Student: The target is ribonuclease VapC from an Acidobacteriota bacterium: MFPGIRLQEGASNAVIIVDTSVLSRAFRRRRSGPDESTIQRALQELMASELPLGLPGVVLQEILSGIRSERQFEDLREMLLASFTILPATVSDHVEAARLKNTCERQGLNVSGIDCLIAVCAITGNHELLAVDDDFPAIARHAPLKMYQATA

The starting design is a 72-residue minibinder: SREELEAALEEYEELLPMKEKEYEIYLKEEIARREAGLGDEGPDEKQMAAFIKVLSIVATIKILRTEIKLAQ

Here is the predicted structure of the unmutated complex.
């Protein structure tokens, strides 16, 4: 149920939320395809831009938990906290994420609870979401999720 | 002070291309391994550390620019 989604009162401007699917390919050793160095360069360009970037708390957690070196963990943590607005989930966000997951499953979509939480974070804050995961466009057909479209 | 912020900004702006070149060396090595068919194991520890360093400098530059603007 997302009737009348609107910008948070007193909130800063909308940001572009960067999903785990982008960050994990940039910062993890495990390969899922041949294009991870391209993703690293795209992330560098995005971070050098003037675009406001956001990172849900659960995405921050997922990325850091994949880092085996404590030195890299600390360096990455410092960089992420300096570069992104961290978006903590509220109790309401968790409840709405559960509702979104149920709605999607009734429509035949098998989506994760974490993806639904990320989507709700974007919806309630009126943010755009950058992801390479196919699940988010599917969620967007059933919720007012806005996907960020890179023009290159 | 504003002068200290501007001096730091200049230092980081000079450092960035040096660290970008270091990252590009490791990136070229990864690409060469992939093109030679020697595996596709992704960025190694050195490439990852160099990449994180580049991004840290980018973030610091943006923070310094914002702070300089606010010092007015």
């Amino acid at each position: 149920m997302f009737p009348g989604i609107r910008l948070q009162e007193g909130a800063s401007n909308a940001v572009i939320i960067v999903d785990t699917s982008v960050l994990s390919r940039a910062f993890r050793r495990r390969r899922s395809g041949p294009d991870e160095s391209t993703i690293q360069r795209a992330l560098q360009e995005l971070m050098a831009s003037e675009l406001p970037l956001g990172l849900p708390g659960v995405v921050l957690q997922e990325i850091l938990s994949g880092i085996r070196s404590e030195r890299q963990f600390e360096d990455l943590r410092e960089m992420l906290l300096a570069s992104f607005t961290i978006l903590p989930a509220t109790v309401s966000d968790h409840v709405e994420a559960a509702r979104l997951k149920n709605t999607c499953e009734r429509q035949g979509l098998n989506v994760s609870g974490i993806d639904c939480l990320i989507a709700v974070c974007a919806i309630t804050g009126n943010h755009e979401l950058l992801a390479v995961d196919d699940d988010f466009p599917a969620i967007a057909r059933h919720a007012p999720l806005k996907m960020y479209q890179a023009t290159a | 002070s504003r002068e200290e912020l501007e001096a730091a900004l200049e230092e980081y702006e000079e450092l960035l291309p040096m660290k970008e070149k270091e990252y590009e060396i490791y990136l070229k090595e990864e690409i060469a391994r992939r093109e030679a068919g020697l595996g596709d194991e992704g960025p190694d520890e050195k490439q990852m550390a160099a990449f994180i360093k580049v991004l840290s400098i980018v973030a610091t530059i943006k923070i310094l620019r914002t702070e300089i603007k606010l010092a007015q």

Where do they meet?

Tutor: On a mostly helical face of the target, with nonpolar Phe27, Met47, Leu76 and Met79 alongside polar Gln40 and Gln44. The binder's second helix covers the nonpolar part, while its first helix reaches the glutamines. Every structure and binding effect we discuss is computed, not measured.

Student: What happens with glutamine in place of the binder's Glu45, asparagine in place of Ala49 and tryptophan in place of Leu55?

Tutor: That candidate comes out behind in the prediction, with no reliable placement on the target. Leu55 normally nestles among target Phe27, Gln44, Met47 and Met79. Tryptophan may be too bulky there, though the other swaps could contribute.

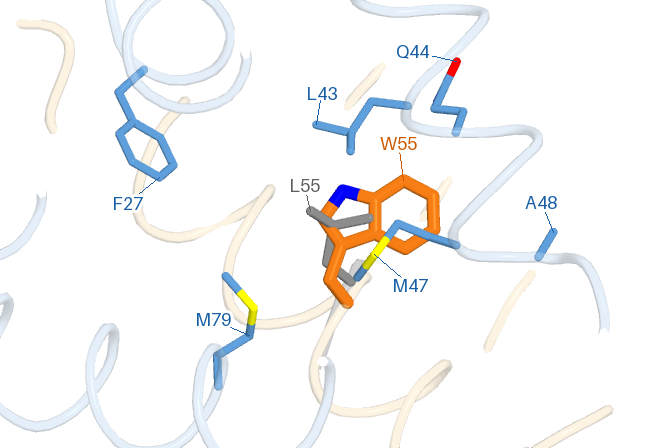
Tryptophan in place of Leu55 near target Phe27, Met47 and Met79, with the old side chain gray, the new one orange and target residues blue. Dashes in these pictures mark polar contacts in a single prediction; a bond that most other predictions lack is treated as absent in the text.

Student: And alanine in place of Gly42, glutamate in place of Lys62 and valine in place of Ile63?

Tutor: They are predicted to be very damaging, leaving the binder's position uncertain. Lys62 donates hydrogen bonds to the target backbone at Met47 and Ser49, which glutamate cannot do. That is a plausible cause, but Ile63 also rests against target Ala82.

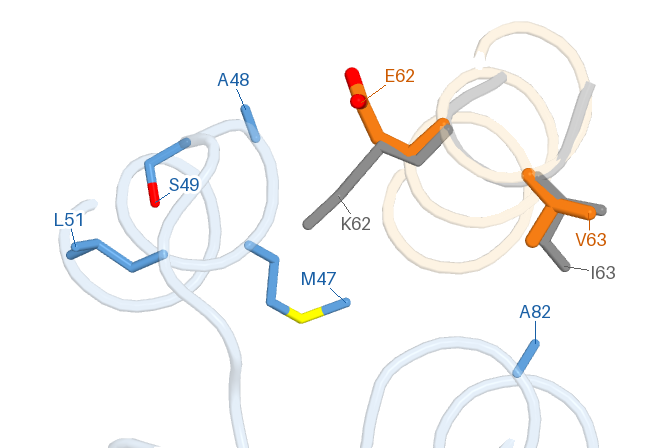
Glutamate in place of Lys62 and valine in place of Ile63, overlaid on the earlier pose near target Met47, Ser49 and Ala82.

Student: What about just isoleucine in place of Gln47, on the second helix?

Tutor: It is expected to hurt, and no dependable pose emerges. Gln47 hydrogen-bonds to target Gln40. Isoleucine has no polar group to offer, so this position probably needs one.

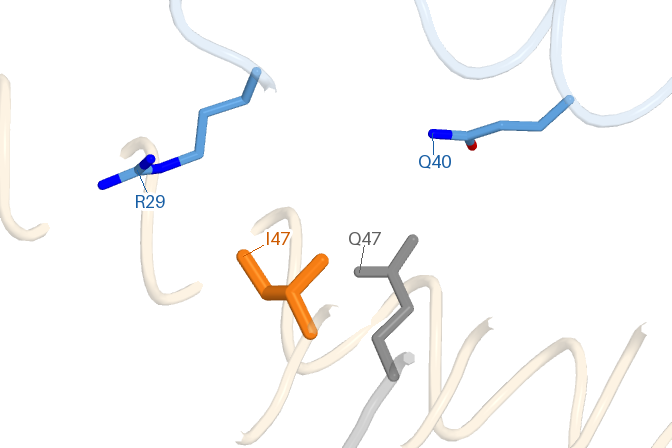
Isoleucine in place of Gln47, beside target Arg29 and Gln40.

Student: Suppose we put aspartate in place of Glu20, isoleucine in place of Phe51 and leucine in place of Val58?

Tutor: The candidate falls far behind in the prediction, without a trustworthy pose. Glu20 hydrogen-bonds to target Gln44, and aspartate has less reach. Phe51 lies against target Ala26, Phe27, Gln40 and Leu43, a surface isoleucine may cover poorly. Leucine adds bulk beside target Met47 and Ala48. Any of these could be responsible.

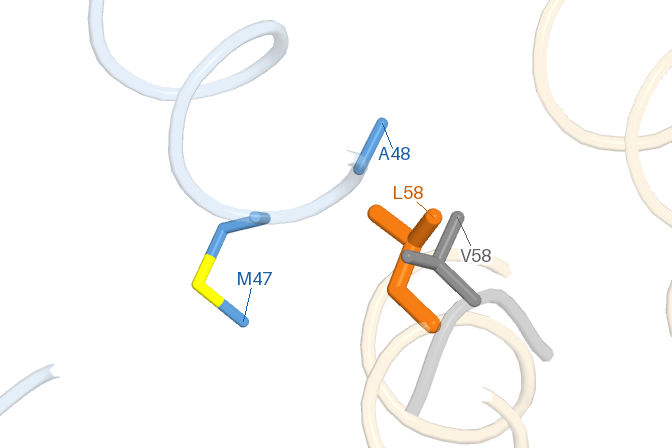
Leucine in place of Val58, beside target Met47 and Ala48.

Student: And alanine in place of Val58, alone?

Tutor: That is predicted to be damaging, and the docking becomes uncertain. Valine's branched side chain meets target Met47 and Ala48; alanine is probably too small to fill that space.

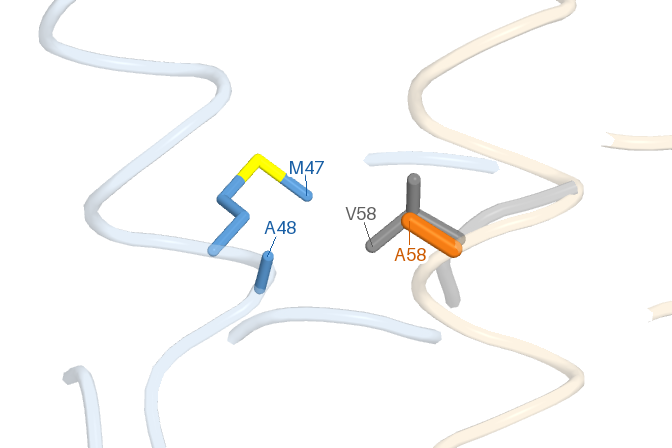
Alanine in place of Val58, beside target Met47 and Ala48.

Student: How about glycine in place of both Leu27 and Asp40, with histidine in place of Met48?

Tutor: Expect them to hurt badly: the prediction finds no convincing pose. Leu27 leans on target Ser37 and Met48 on target Phe27, while Asp40 sits in a loop. Glycine removes side chains and can loosen a helix, and histidine is more polar than methionine, but their effects cannot be separated.

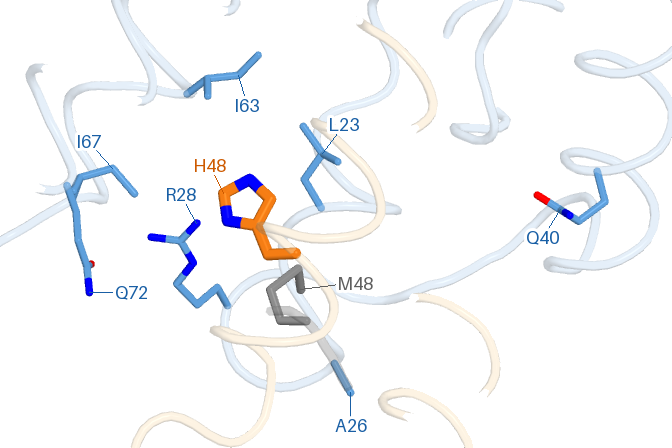
Histidine in place of Met48, with target Ala26, Arg28, Ile67 and Gln72.

Student: What does aspartate in place of Glu41 do?

Tutor: It is predicted to be tolerated, with no real gain. Glu41 only grazes target Arg29 and Arg31, and aspartate keeps the charge while grazing Arg29. Binder Ser56 gains contact with target Met79, but we keep the starting sequence.

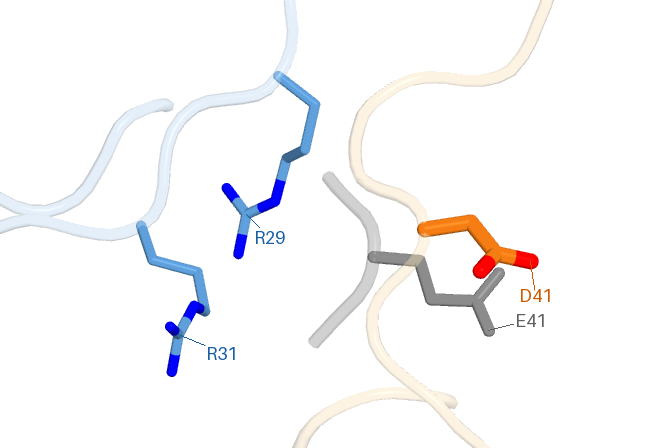
Aspartate in place of Glu41, near target Arg29 and Arg31.

Student: And tyrosine in place of Phe51?

Tutor: It comes out ahead in the prediction and becomes the working design. The ring stays against target Ala26, Phe27 and Gln40, loses contact with Leu43, and gains a hydrogen bond to Gln40's backbone. The added hydroxyl probably helps in this setting.

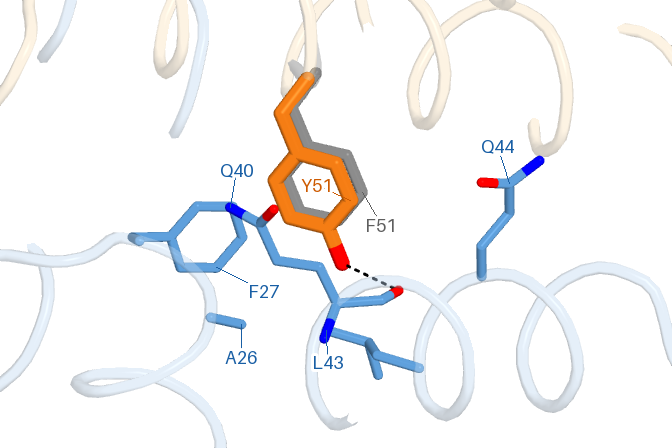
Tyrosine in place of Phe51, among target Ala26, Phe27, Gln40 and Leu43.

Student: From there, what about leucine in place of both Glu45 and Val54, and alanine in place of Leu55?

Tutor: The combination is predicted to be severely damaging, and its pose is unreliable. Alanine would leave a gap where Leu55 meets target Phe27, Met47 and Met79. However, Val54 touches target Gln44 and Glu45's backbone bonds to target Gln72, so those swaps may matter too.

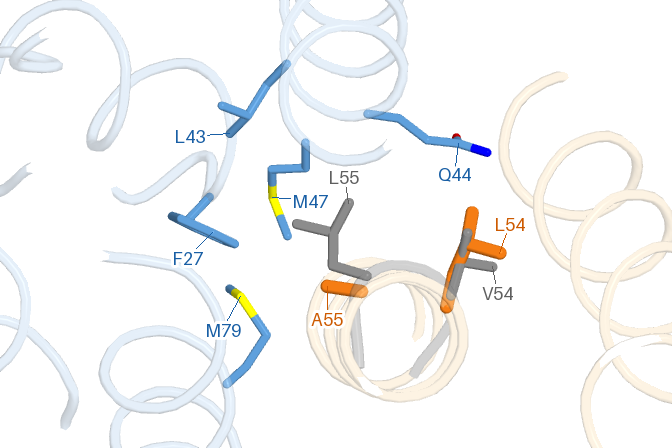
Alanine in place of Leu55 and leucine in place of Val54, overlaid on the earlier pose near target Phe27, Gln44 and Met79.

Student: Take leucine in place of Glu30, glutamate in place of Gln47 and phenylalanine in place of Tyr51.

Tutor: This candidate comes out behind in the prediction. The binder shifts, Phe51 moves to target Leu23, and both positions 47 and 51 lose their hydrogen bonds to target Gln40. Binder Glu24 also loses its salt bridge with target Arg41. Position 30 has no lasting contact either way, so the losses around Gln40 are a likelier explanation.

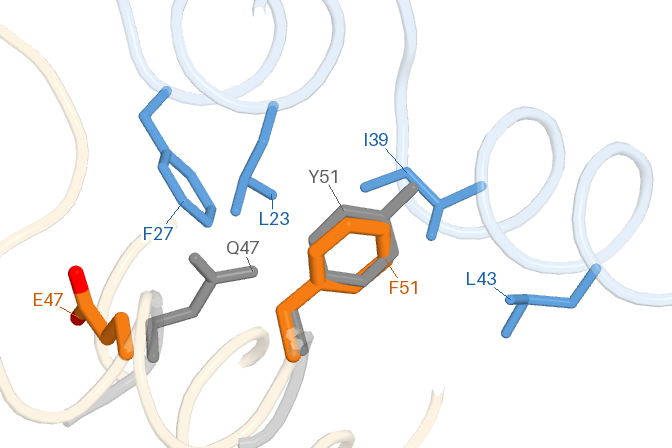
Phenylalanine in place of Tyr51 and glutamate in place of Gln47, near target Leu23, Phe27 and Ile39, with the old binder overlaid on the new pose.

Student: What about phenylalanine in place of Tyr51 with threonine in place of Ile63?

Tutor: The pair is expected to hurt greatly, and the binder cannot be placed with confidence. Tyrosine's hydroxyl goes, and a polar residue replaces one that only brushes target Ala82. Those contacts hardly explain so large a drop.

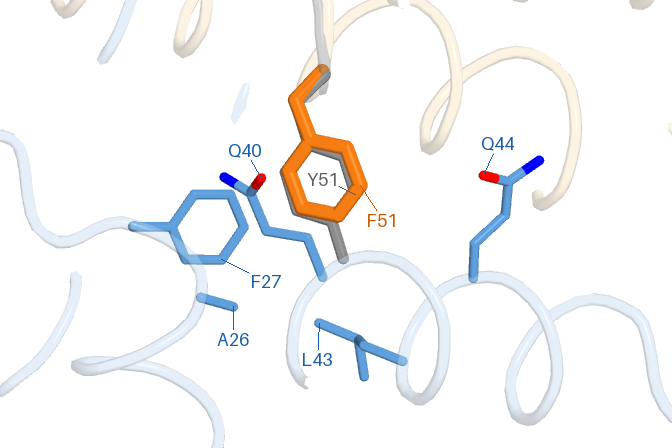
Phenylalanine in place of Tyr51, among target Ala26, Phe27 and Gln40.

Student: Would arginine in place of Lys62 make a difference?

Tutor: It is predicted to be damaging. In the working design, lysine bonds to the target backbone at Met47, Ser49 and Leu51. Arginine misses Met47, and binder Glu24's salt bridge to target Arg41 disappears. Lysine's compact tip may fit these backbone oxygens better.

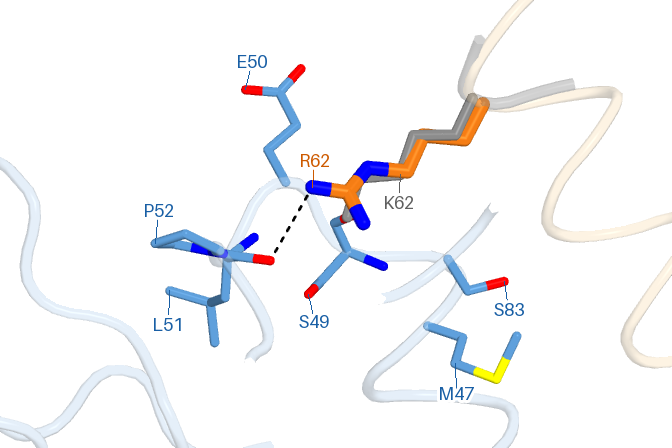
Arginine in place of Lys62, near target Met47, Ser49 and Leu51.

Student: And isoleucine in place of Tyr23, proline in place of Glu30 and glutamine in place of Glu41?

Tutor: They land far behind in the prediction, with no settled pose. Isoleucine cannot reproduce Tyr23's hydrogen bond to target Gln40. Neither glutamate has a lasting target contact, but proline could disrupt the first helix.

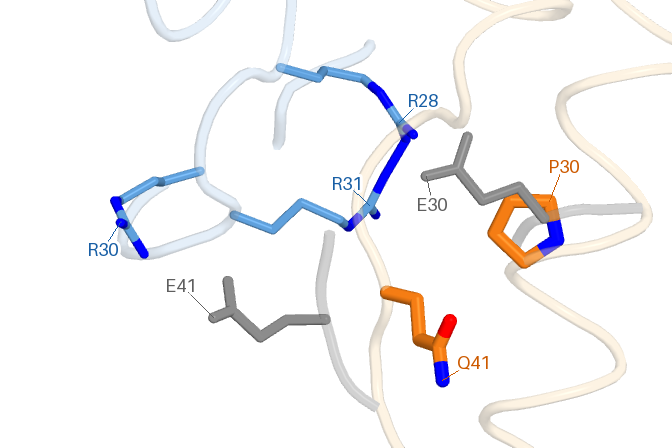
Proline in place of Glu30 and glutamine in place of Glu41, overlaid on the earlier pose near target Arg28, Arg30 and Arg31.

Student: How about glutamate in place of Met48 and phenylalanine in place of Tyr51?

Tutor: That is predicted to be highly damaging, leaving the docking in doubt. Met48 lies against target Phe27 and Gln72. Burying a charge beside that aromatic ring is probably costly, although tyrosine's hydrogen bond is removed as well.

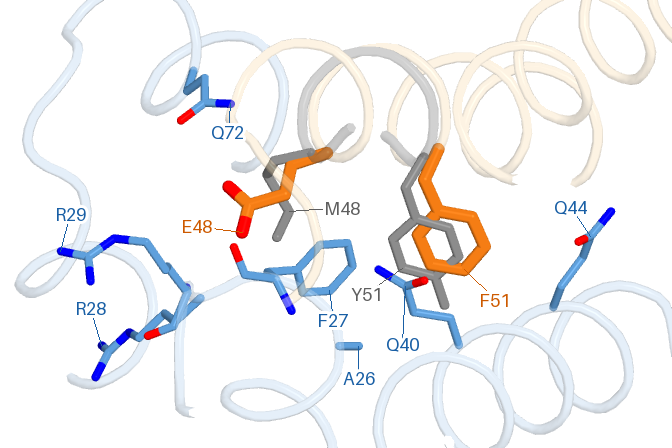
Phenylalanine in place of Tyr51 and glutamate in place of Met48, near target Phe27, Gln40 and Gln72.

Student: And phenylalanine in place of Tyr51 with alanine in place of Ser56?

Tutor: This comes out about level in the prediction, so the working design stays. The pose differs: Phe51 meets target Leu23 and Ile39, while Ala56 settles against target Met79, which serine only skims. New nonpolar contacts may offset the lost ones.

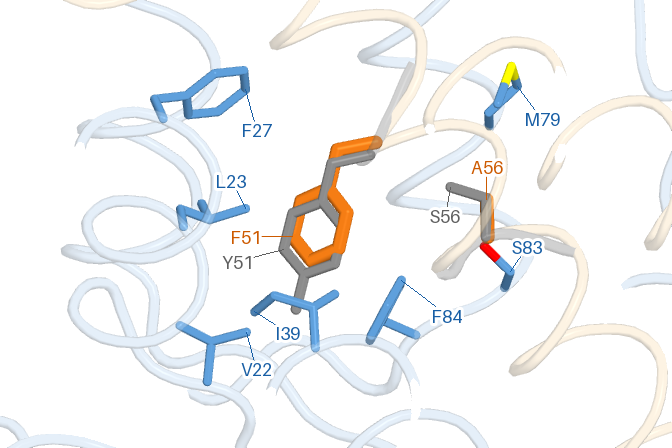
Phenylalanine in place of Tyr51 and alanine in place of Ser56, near target Leu23, Ile39 and Met79, with the old binder overlaid on the new pose.

Student: What of isoleucine in place of Arg34 and methionine in place of Glu41?

Tutor: They are expected to hurt a great deal. Isoleucine replaces a positive charge near target Arg31 with nonpolar contact, which sounds helpful, and methionine grazes target Arg29 and Arg30. Yet binder Gln47 loses its bond to target Gln40. That loss may contribute, and this charged loop may be a poor match for greasy side chains.

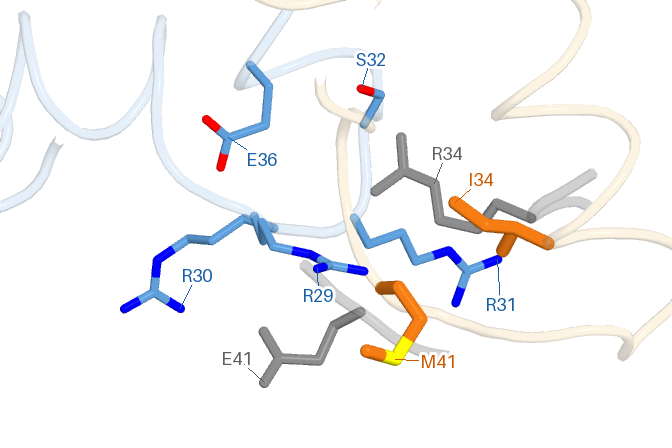
Isoleucine in place of Arg34 and methionine in place of Glu41, near target Arg29, Arg30 and Arg31.

Student: Consider lysine in place of Tyr23, serine in place of Glu30 and asparagine in place of Ile31.

Tutor: Together they are predicted to be advantageous, and all enter the working design. Lys23 keeps the hydrogen bond to target Gln40. Ser30 and Asn31 both bond to target Arg28, where their predecessors had no lasting contact. Binder Leu27 also meets Arg28, and Met48 reaches target Ile67. Engaging Arg28 plausibly outweighs binder Arg34's like charge nearby and the loss of Glu24's salt bridge, though no single swap can be credited.

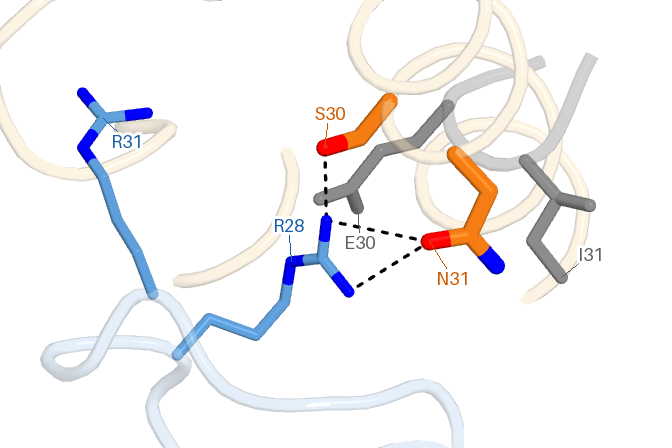
Serine in place of Glu30 and asparagine in place of Ile31, near target Arg28 and Arg31.

Student: Then tyrosine in place of Leu27, glutamate in place of Ser30 and alanine in place of Ser56?

Tutor: The candidate comes out far behind in the prediction. In a different pose, Tyr27 meets target Glu36 instead of Arg28 and Ser37, and Glu30 lacks serine's bond to Arg28. Ala56 gains contact with target Met79 and a backbone bond to Ser83, apparently too little to compensate.

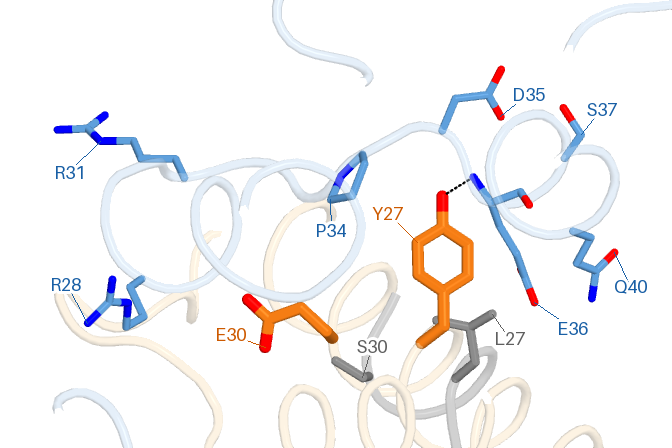
Tyrosine in place of Leu27 and glutamate in place of Ser30, near target Arg28, Glu36 and Ser37.

Student: And histidine in place of Gln47 with phenylalanine in place of Tyr51?

Tutor: The pair is expected to help, and both swaps are kept. Like glutamine, His47 lies against target Arg28 and bonds to Gln40. Phe51 keeps the ring contacts without tyrosine's hydrogen bond, and binder Leu27 leaves target Ser37. These contacts don't explain the gain, but the hydroxyl appears dispensable here.

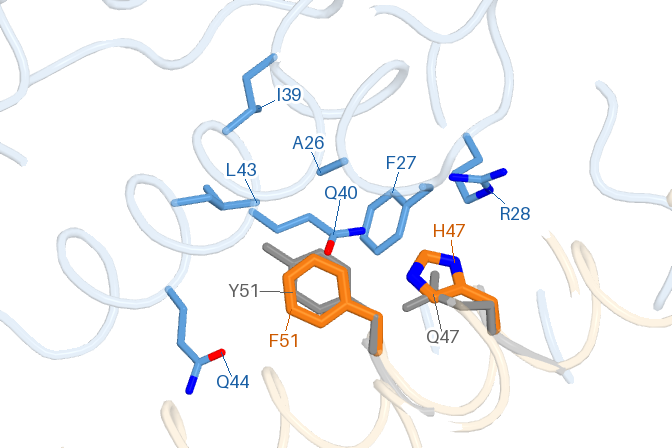
Phenylalanine in place of Tyr51 and histidine in place of Gln47, near target Phe27, Arg28 and Gln40.

Student: Which design is best overall?

Tutor: That one, far ahead of the start in the prediction and with a confidently modelled interface. Its new residues are Lys23, Ser30, Asn31 and His47: SREELEAALEEYEELLPMKEKEKEIYLKESNARREAGLGDEGPDEKHMAAFIKVLSIVATIKILRTEIKLAQ

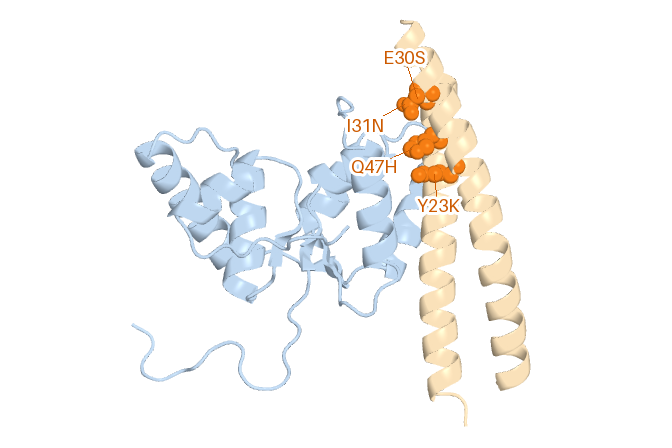
The final complex, with the target pale blue, the binder pale orange and side chains that differ from the start as orange spheres.

Student: So what does this target want from a binder?

Tutor: The predictions favor a nonpolar core of Met48, Ile52, Leu55 and an aromatic ring at 51 around target Phe27, with Val58 against target Met47 and Ala48. Around it, they favor hydrogen-bonding side chains: Glu20 for target Gln44, Lys23 and His47 for target Gln40, and Lys62 for the target's backbone. Target Arg28 is met by small, polar Ser30 and Asn31, along with Leu27 and a salt bridge from Asp44.

Single swaps argue against isoleucine at 47, alanine at 58 and arginine at 62. Less certainly, since these swaps come in combinations, the predictions disfavor resizing Leu55, putting a charge at 48, proline in the first helix and greasy residues facing the target's arginine-rich loop.